# Minibinder substitutions at the H-NS interface

The target was an H-NS histone family protein from Gammaproteobacteria.

Target sequence: MSILLDKRELKKAAKELTLAKLTEVIDTLNSIVAERQNEVAVIGQLEQLAKSQGYTLEQLGYKLSNDVVAELQQGTVQSDKRPTKPKFKSIKKDNQYFYVENGELHLLRTHTMKKGLQERGVDVVPVSEVDKKHAKNIDMLIADATAQARENYNSKVDAWNEWAAANGEEILNKK

Starting binder: SSPEDERALAEADAAFERMRDDPSAMYAELQRFIKRNPHLAVRGIRLMARVAAERGFFEPLPQ

This is the structural model for those sequences.
Amino acid sequence: MSILLDKRELKKAAKELTLAKLTEVIDTLNSIVAERQNEVAVIGQLEQLAKSQGYTLEQLGYKLSNDVVAELQQGTVQSDKRPTKPKFKSIKKDNQYFYVENGELHLLRTHTMKKGLQERGVDVVPVSEVDKKHAKNIDMLIADATAQARENYNSKVDAWNEWAAANGEEILNKK
Amino acid sequence: SSPEDERALAEADAAFERMRDDPSAMYAELQRFIKRNPHLAVRGIRLMARVAAERGFFEPLPQ
């Protein structure tokens, strides 16, 4: 049973077969896959028919078995897992913190950095407390962070849209 | 329910049992049954669900 789910053991066993025997095994597995896909499709059709009559399967006294739920999820999503739907977070200057190190102004990227900087004697300050000589660097740091956030969002949108197109979900626009 | 309805349901149940190894045929038979007996649609669905549960696709919920 577990050998089919263990890639290393499966590969080892398969390499011991003649080509003819391996082809036979593949044909058998393909036949089983086709049968499973048909069964999954019928179960989905039955569920939709019940819904058209105003009922869920639970209201009729049944729920899908855990094994079938796994097969339906596998058959519904081909090679791709459902990605997290991305959400663009704008960067607001007034919500950010800054510090000076080696004579340069930096944007605080994570809260965990704050403790380490303070232990080294580096002050972490809001935008209103940034030294005036660094004031024009604030806008540059915010612009760079915004551009990076936009690139990260757009990359996640590509992955989402590929999945969403295959699964009938909302297509998102890039920023 | 009428004696005619119960006969129709018994015939559908027997048909689903004959088709238990061919889910597409069973679903097509369910659709024909519902077309002929629209007032029994939910009961027909329950009969096919029972056969599907015996095949392991559903778990009956406790009463």

Nothing was measured in a lab, so every structure and effect described here is a computational prediction.

## Helices 2 and 3 and the adjoining loop

The first mutant was L30F+R50Y+F57L. Binder Leu30 had rested on target Leu49 and Arg50 had grazed target Tyr62, while loop residue Phe57 lay against target Glu39, Ile43 and Val68, its backbone hydrogen-bonded to Ser65. The combination was expected to weaken the complex greatly. No reliable pose emerged, so the responsible substitution was unclear.

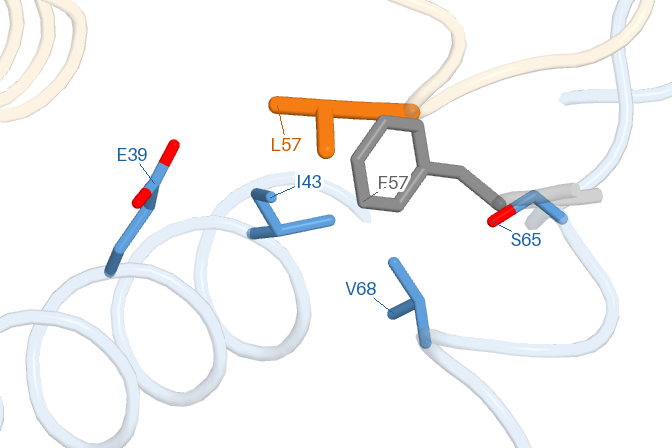
F57L beside target Glu39, Ile43, Ser65 and Val68, with the old side chain gray, the new one orange and target residues blue. Only one of the repeated predictions is pictured each time, with dashes for its possible hydrogen bonds; the description keeps to bonds found in a majority of the models.

M48I+R55H changed helix 3, where Met48 had touched target Leu46 and Arg55 had formed a salt bridge with target Glu39. Predicted engagement fell far below that of the starting design. The binder could not be placed with confidence, but histidine, shorter and mostly neutral, would be a poor salt-bridge partner.

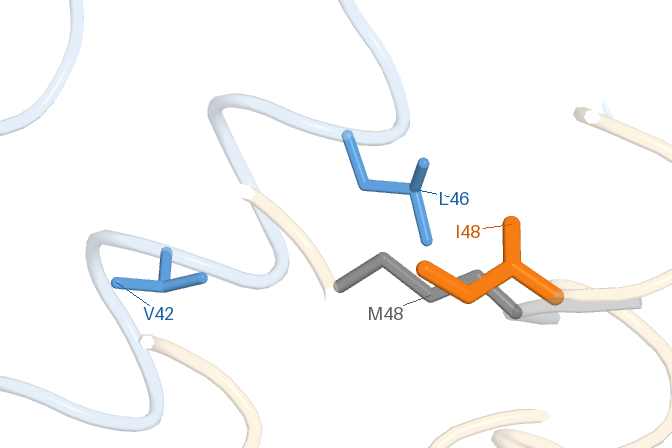
M48I with target Val42 and Leu46.

L30Y+A53L enlarged binder Leu30, next to target Leu49, and binder Ala53, next to target Tyr62. This mutant was predicted to engage much less tightly than the start. Its placement was uncertain, though crowding at either site was plausible.

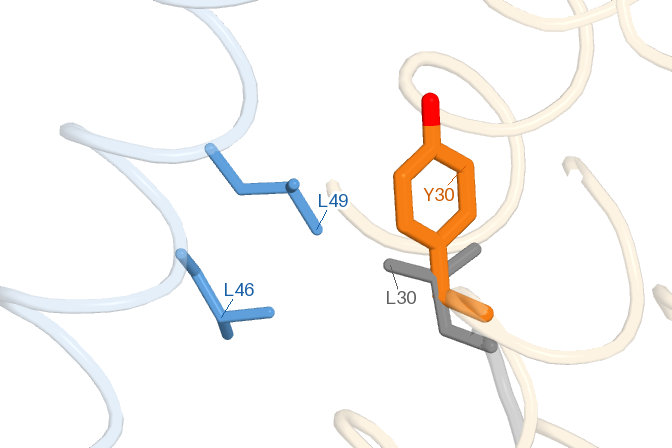
L30Y with target Leu46 and Leu49.

In Y27E+I34A+R50E, the outgoing Tyr27 had contacted target Gln45 and Leu49, Ile34 had met the same leucine, and Arg50 had brushed target Tyr62. A weaker complex was expected, and no dependable pose was found. The first two substitutions may have stripped hydrophobic cover from target Leu49.

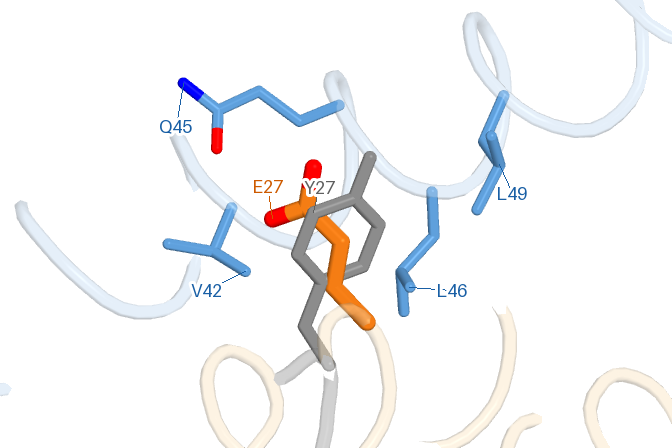
Y27E with target Val42, Gln45, Leu46 and Leu49.

## The binder's strand and helical face

P23H+F57V+E59T replaced Pro23, which sat on target Glu39 and Val42, Phe57 beside target Ile43, and strand residue Glu59, whose backbone paired with target Lys63. Modelled engagement was reduced, with no trustworthy pose. Valine may have been too short to cover the surface under the binder's phenyl ring.

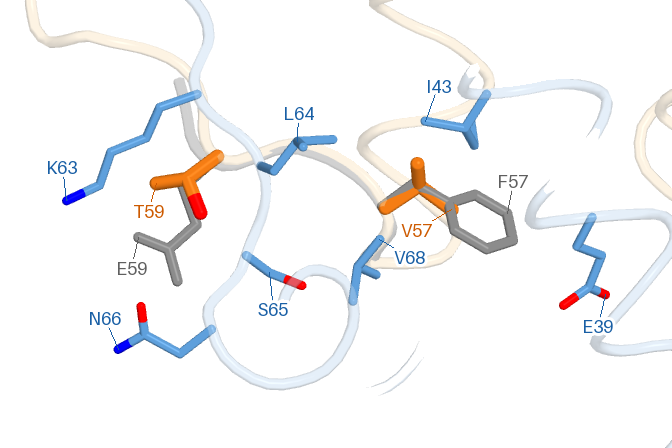
F57V and E59T laid onto the earlier pose, near target Glu39, Ile43, Lys63 and Ser65.

F57Y+E59F+L61I changed the same Phe57 and Glu59, plus Leu61, which had lain along target Glu58, Gly61, Tyr62 and Lys63. This binder was predicted to engage about as tightly as the start, which was kept. Tyr57 gained a hydrogen bond to target Glu39 but lost Val68, and binder Gly56 lost its bond to target Ser65. Backbone pairing survived at all three substituted positions, suggesting that this stretch tolerated new side chains if its main-chain bonds held.

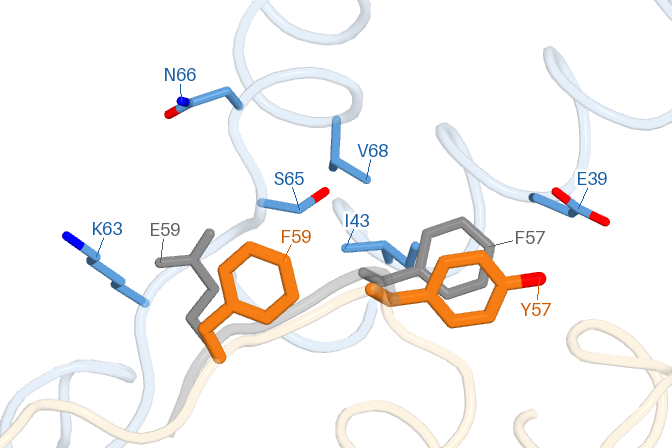
F57Y and E59F with target Glu39, Ile43, Lys63, Ser65 and Val68.

S24D+Y27S altered helix 2, where Ser24 had hydrogen-bonded to target Asn38 and Tyr27 had covered target Gln45 and Leu49. The pair was expected to weaken the complex severely. The pose was unresolved, but serine would offer little of the ring's packing, and aspartate might be repelled by nearby target glutamates.

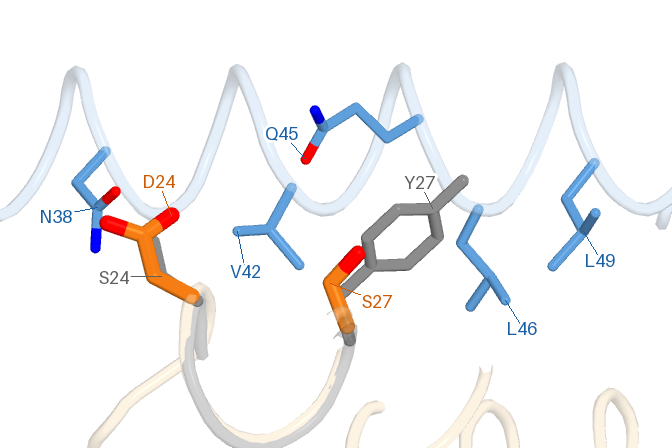
Y27S and S24D laid onto the earlier pose, near target Asn38, Val42, Gln45 and Leu49.

Y27F+I34F+F57I changed Tyr27 and Ile34, both touching target Leu49, along with Phe57 beside target Ile43. Predicted engagement declined, and no convincing pose appeared. All the new side chains were hydrophobic, so shape or the missing tyrosine hydroxyl may have mattered.

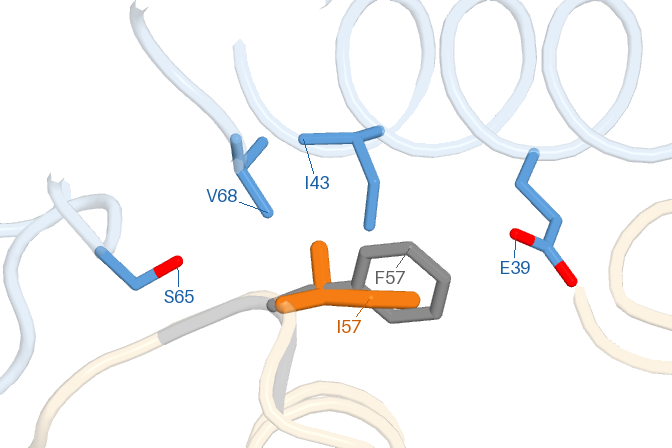
F57I laid onto the earlier pose, with target Glu39, Ile43, Ser65 and Val68.

I45K+G56V replaced Ile45, nestled against target Leu49 and Ala50, and Gly56, whose backbone bonded to target Ser65. The mutant was predicted to bind far less tightly. Without a reliable pose, a charge on a nonpolar patch and a stiffened loop were both reasonable suspects.

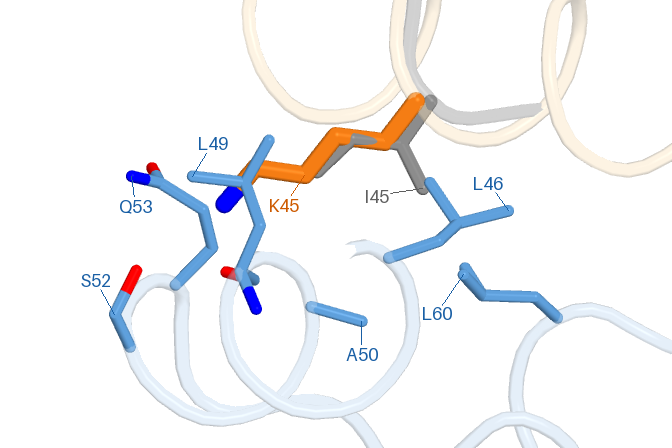
I45K laid onto the earlier pose, near target Leu46, Leu49, Ala50 and Gln53.

Y27N+L30F again changed binder Tyr27 and Leu30, which shared target Leu49. A much weaker complex was expected, with no clear placement. Shrinking one side chain while enlarging its neighbor probably spoiled the fit around that leucine.

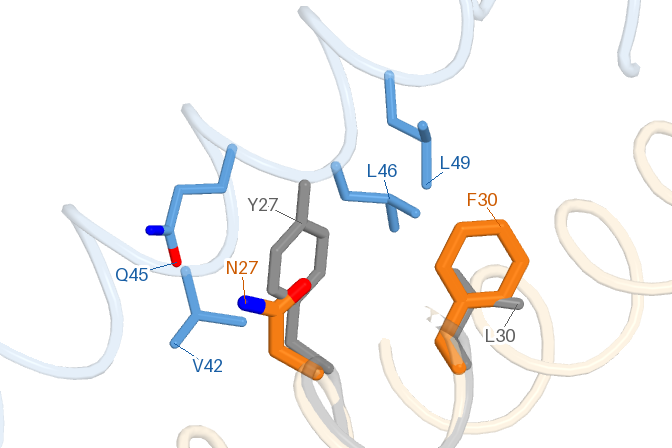
Y27N and L30F laid onto the earlier pose, with target Val42, Gln45, Leu46 and Leu49.

## Contacts around target Glu39, Ile43 and Lys63

P23F+R46K replaced Pro23, on target Glu39 and Val42, and Arg46, on target Leu60. Predicted engagement improved greatly, making this the best design so far and the base for further substitutions. Phe23 kept proline's contacts and reached target Ile43, while Lys46 stayed on Leu60. Binder Phe57 picked up target Arg36, although Gly56 lost its bond to target Ser65. The ring's wider hydrophobic coverage was the likeliest explanation, but neither substitution was tested alone.

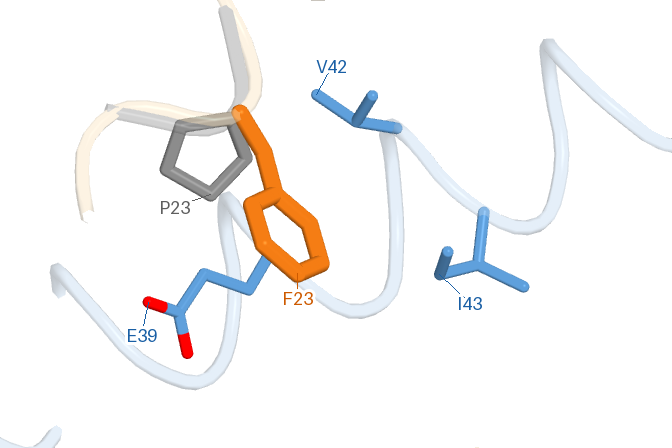
P23F with target Glu39, Val42 and Ile43, the old binder laid onto the new pose.

R32K+E59P changed Arg32, which had no persistent target contact, and Glu59, paired through its backbone with target Lys63. This binder was predicted to engage less tightly than the best design so far. Lys32 stayed uninvolved, and Pro59 touched only target Ser65. Proline has no amide hydrogen to donate, which probably explained the lost pairing, since phenylalanine there had preserved it.

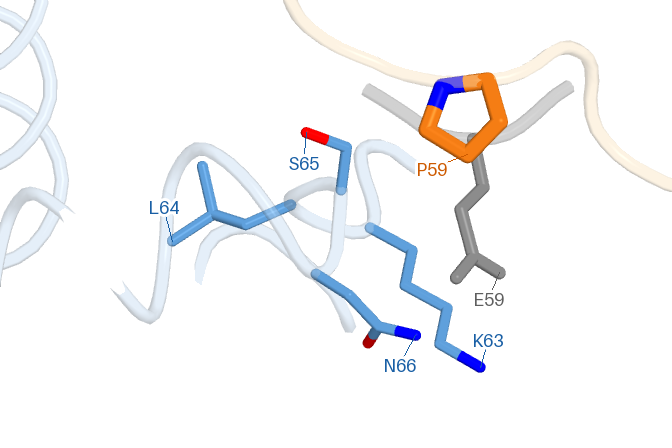
E59P with target Lys63, Leu64, Ser65 and Asn66.

F23Q+Y27K removed Phe23, on target Glu39, Val42 and Ile43, and Tyr27, which by now spanned target Val42, Gln45, Leu46 and Leu49. The change was expected to weaken the complex. Gln23 missed Ile43, and Lys27 kept only Gln45, to which it hydrogen-bonded. That bond apparently could not repay the lost hydrophobic packing.

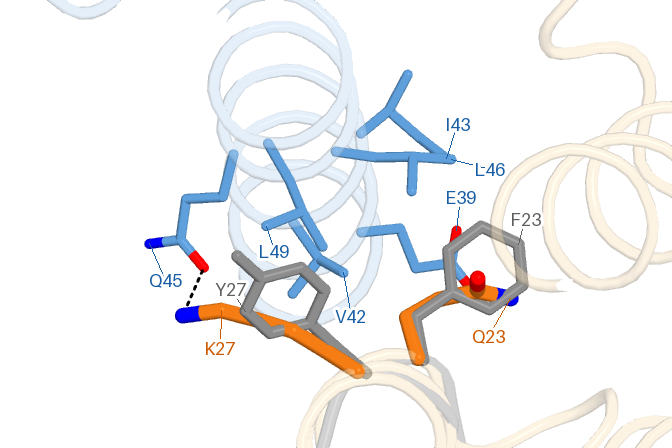
Y27K and F23Q with target Glu39, Val42, Ile43, Gln45, Leu46 and Leu49.

## Helix 3 and its neighbors

A49E+F57P replaced Ala49, against target Tyr62, and Phe57, which touched target Arg36, Glu39, Ile43 and Val68 and paired with Ser65. Modelled engagement dropped sharply, leaving no credible pose. Glutamate would bring charge into nonpolar surroundings, while proline would remove the aromatic ring and constrain the loop.

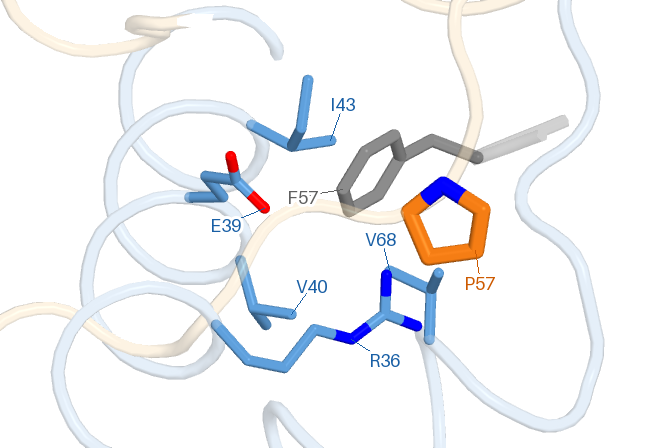
F57P laid onto the earlier pose, near target Arg36, Glu39, Ile43 and Val68.

In D21H+I45F+M48W, Asp21 had skimmed target Glu35, Ile45 had contacted target Leu46, Leu49 and Ala50, and Met48 had met Leu46. The mutant was predicted to bind much less tightly than the best design so far. His21 grazed target Glu39, Phe45 traded Leu49 for Leu60, and Trp48 added Val42 and Ile43. Binder Ile34 lost target Leu49, and binder Ala41 and Val42 lost target Gln53, suggesting that the bulky rings had shifted the helices.

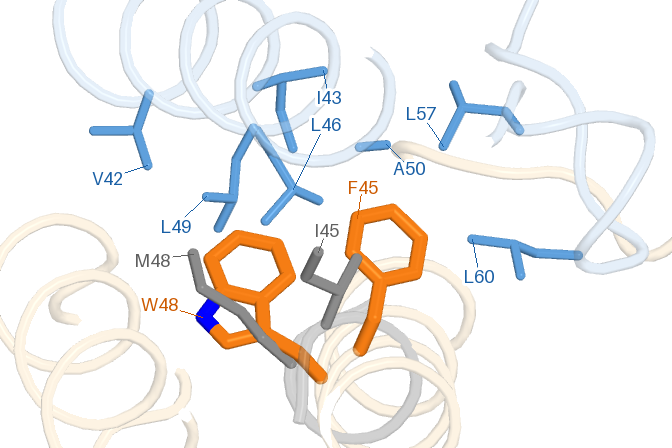
I45F and M48W with target Val42, Ile43, Leu46, Leu49, Ala50 and Leu60.

L30M+A41S+A52G changed Leu30 on target Leu49, Ala41 on target Gln53, and Ala52, which lightly touched target Ile43. It was expected to weaken the complex greatly. Met30 kept its contact, Ser41 hydrogen-bonded to Gln53, and Gly52 made no lasting contact. These small shifts did not explain so large a drop, although glycine may have destabilized helix 3.

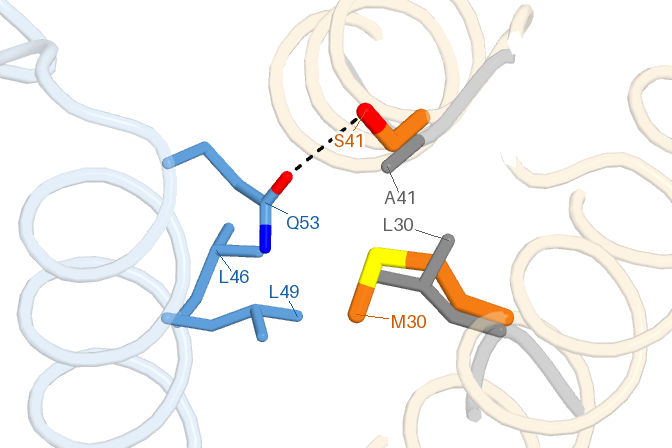
L30M and A41S with target Leu46, Leu49 and Gln53.

E17R+S24N+A49M replaced Glu17, which had no stable target contact, Ser24, bonded to target Asn38, and Ala49, which touched only target Tyr62. Predicted engagement improved, and this became the best design so far. Arg17 remained uninvolved and Asn24 kept the hydrogen bond, while Met49 reached target Leu46, Leu57 and Leu60 as well as Tyr62. Binder Glu59 gained a salt bridge to target Lys63 and Gly56 regained its bond to Ser65, though binder Ile34 and Ala41 lost their contacts. Methionine probably filled a hydrophobic pocket that alanine left open and glutamate would not suit, but its effect was not isolated.

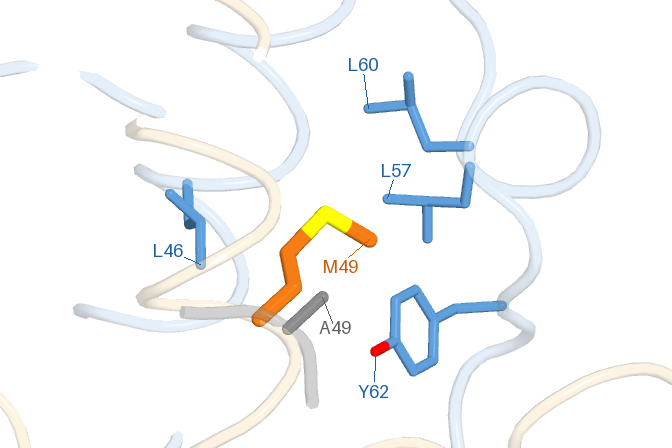
A49M with target Leu46, Leu57, Leu60 and Tyr62.

Q31H+I45M+L61A changed Gln31, at the edge of target Leu49, Ile45, on target Leu49 and Ala50, and Leu61, along target Glu58, Gly61, Tyr62 and Lys63. This binder was predicted to engage far less tightly than the best design so far. His31 settled on Leu49 and Met45 added target Gln53. Ala61 kept its backbone bond but lost Glu58 and Lys63, and binder Pro60 left target Tyr62. Isoleucine had been tolerated at position 61, so alanine may have been too small to anchor this end.

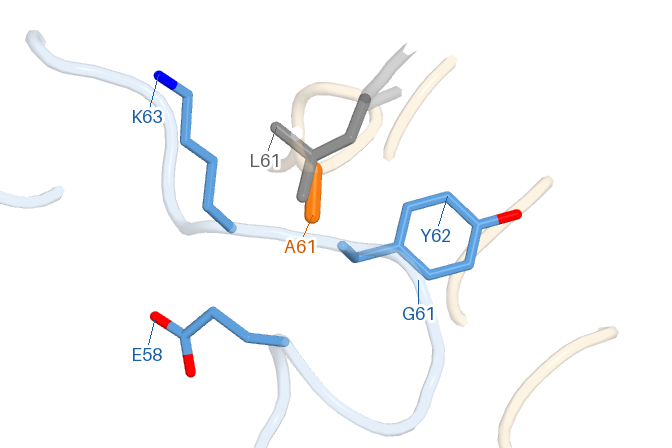
L61A with target Glu58, Gly61, Tyr62 and Lys63, the old binder laid onto the new pose.

## The interface as a whole

The best design overall carried E17R+P23F+S24N+R46K+A49M. It was predicted to bind far better than the start, with a confidently modelled interface.

Final binder: SSPEDERALAEADAAFRRMRDDFNAMYAELQRFIKRNPHLAVRGIKLMMRVAAERGFFEPLPQ

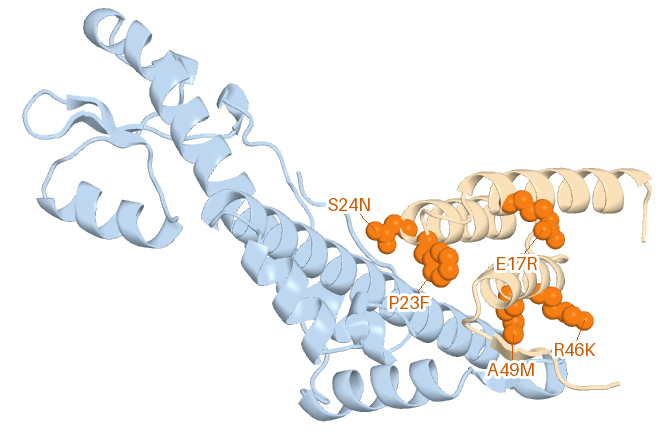
The final complex, with the target pale blue, the binder pale orange and side chains that differ from the start as orange spheres.

The predictions favored well-fitted hydrophobic cover for the target's helical surface from Val42 to Ala50. On the binder, that meant aromatic Phe23 and Tyr27, aliphatic Leu30 and Ile45, and flexible Met48. They also favored a long nonpolar side chain at position 49, reaching among target Leu46, Leu57, Leu60 and Tyr62, next to binder Phe58.

Around that core, the favored designs had a hydrogen-bonding residue at 24 for target Asn38, Arg55 for target Glu39, and an aromatic ring at 57. Binder positions 57, 59 and 61 paired through their backbones with target Ser65, Lys63 and Gly61, with a sizeable aliphatic side chain preferred at 61.

Since substitutions always came in groups, the warnings about single positions remained inferences. The predictions argued against charged or small polar residues in the hydrophobic core, aromatic rings at 30, 45 or 48, aliphatic residues at 57, and proline at 57 or 59.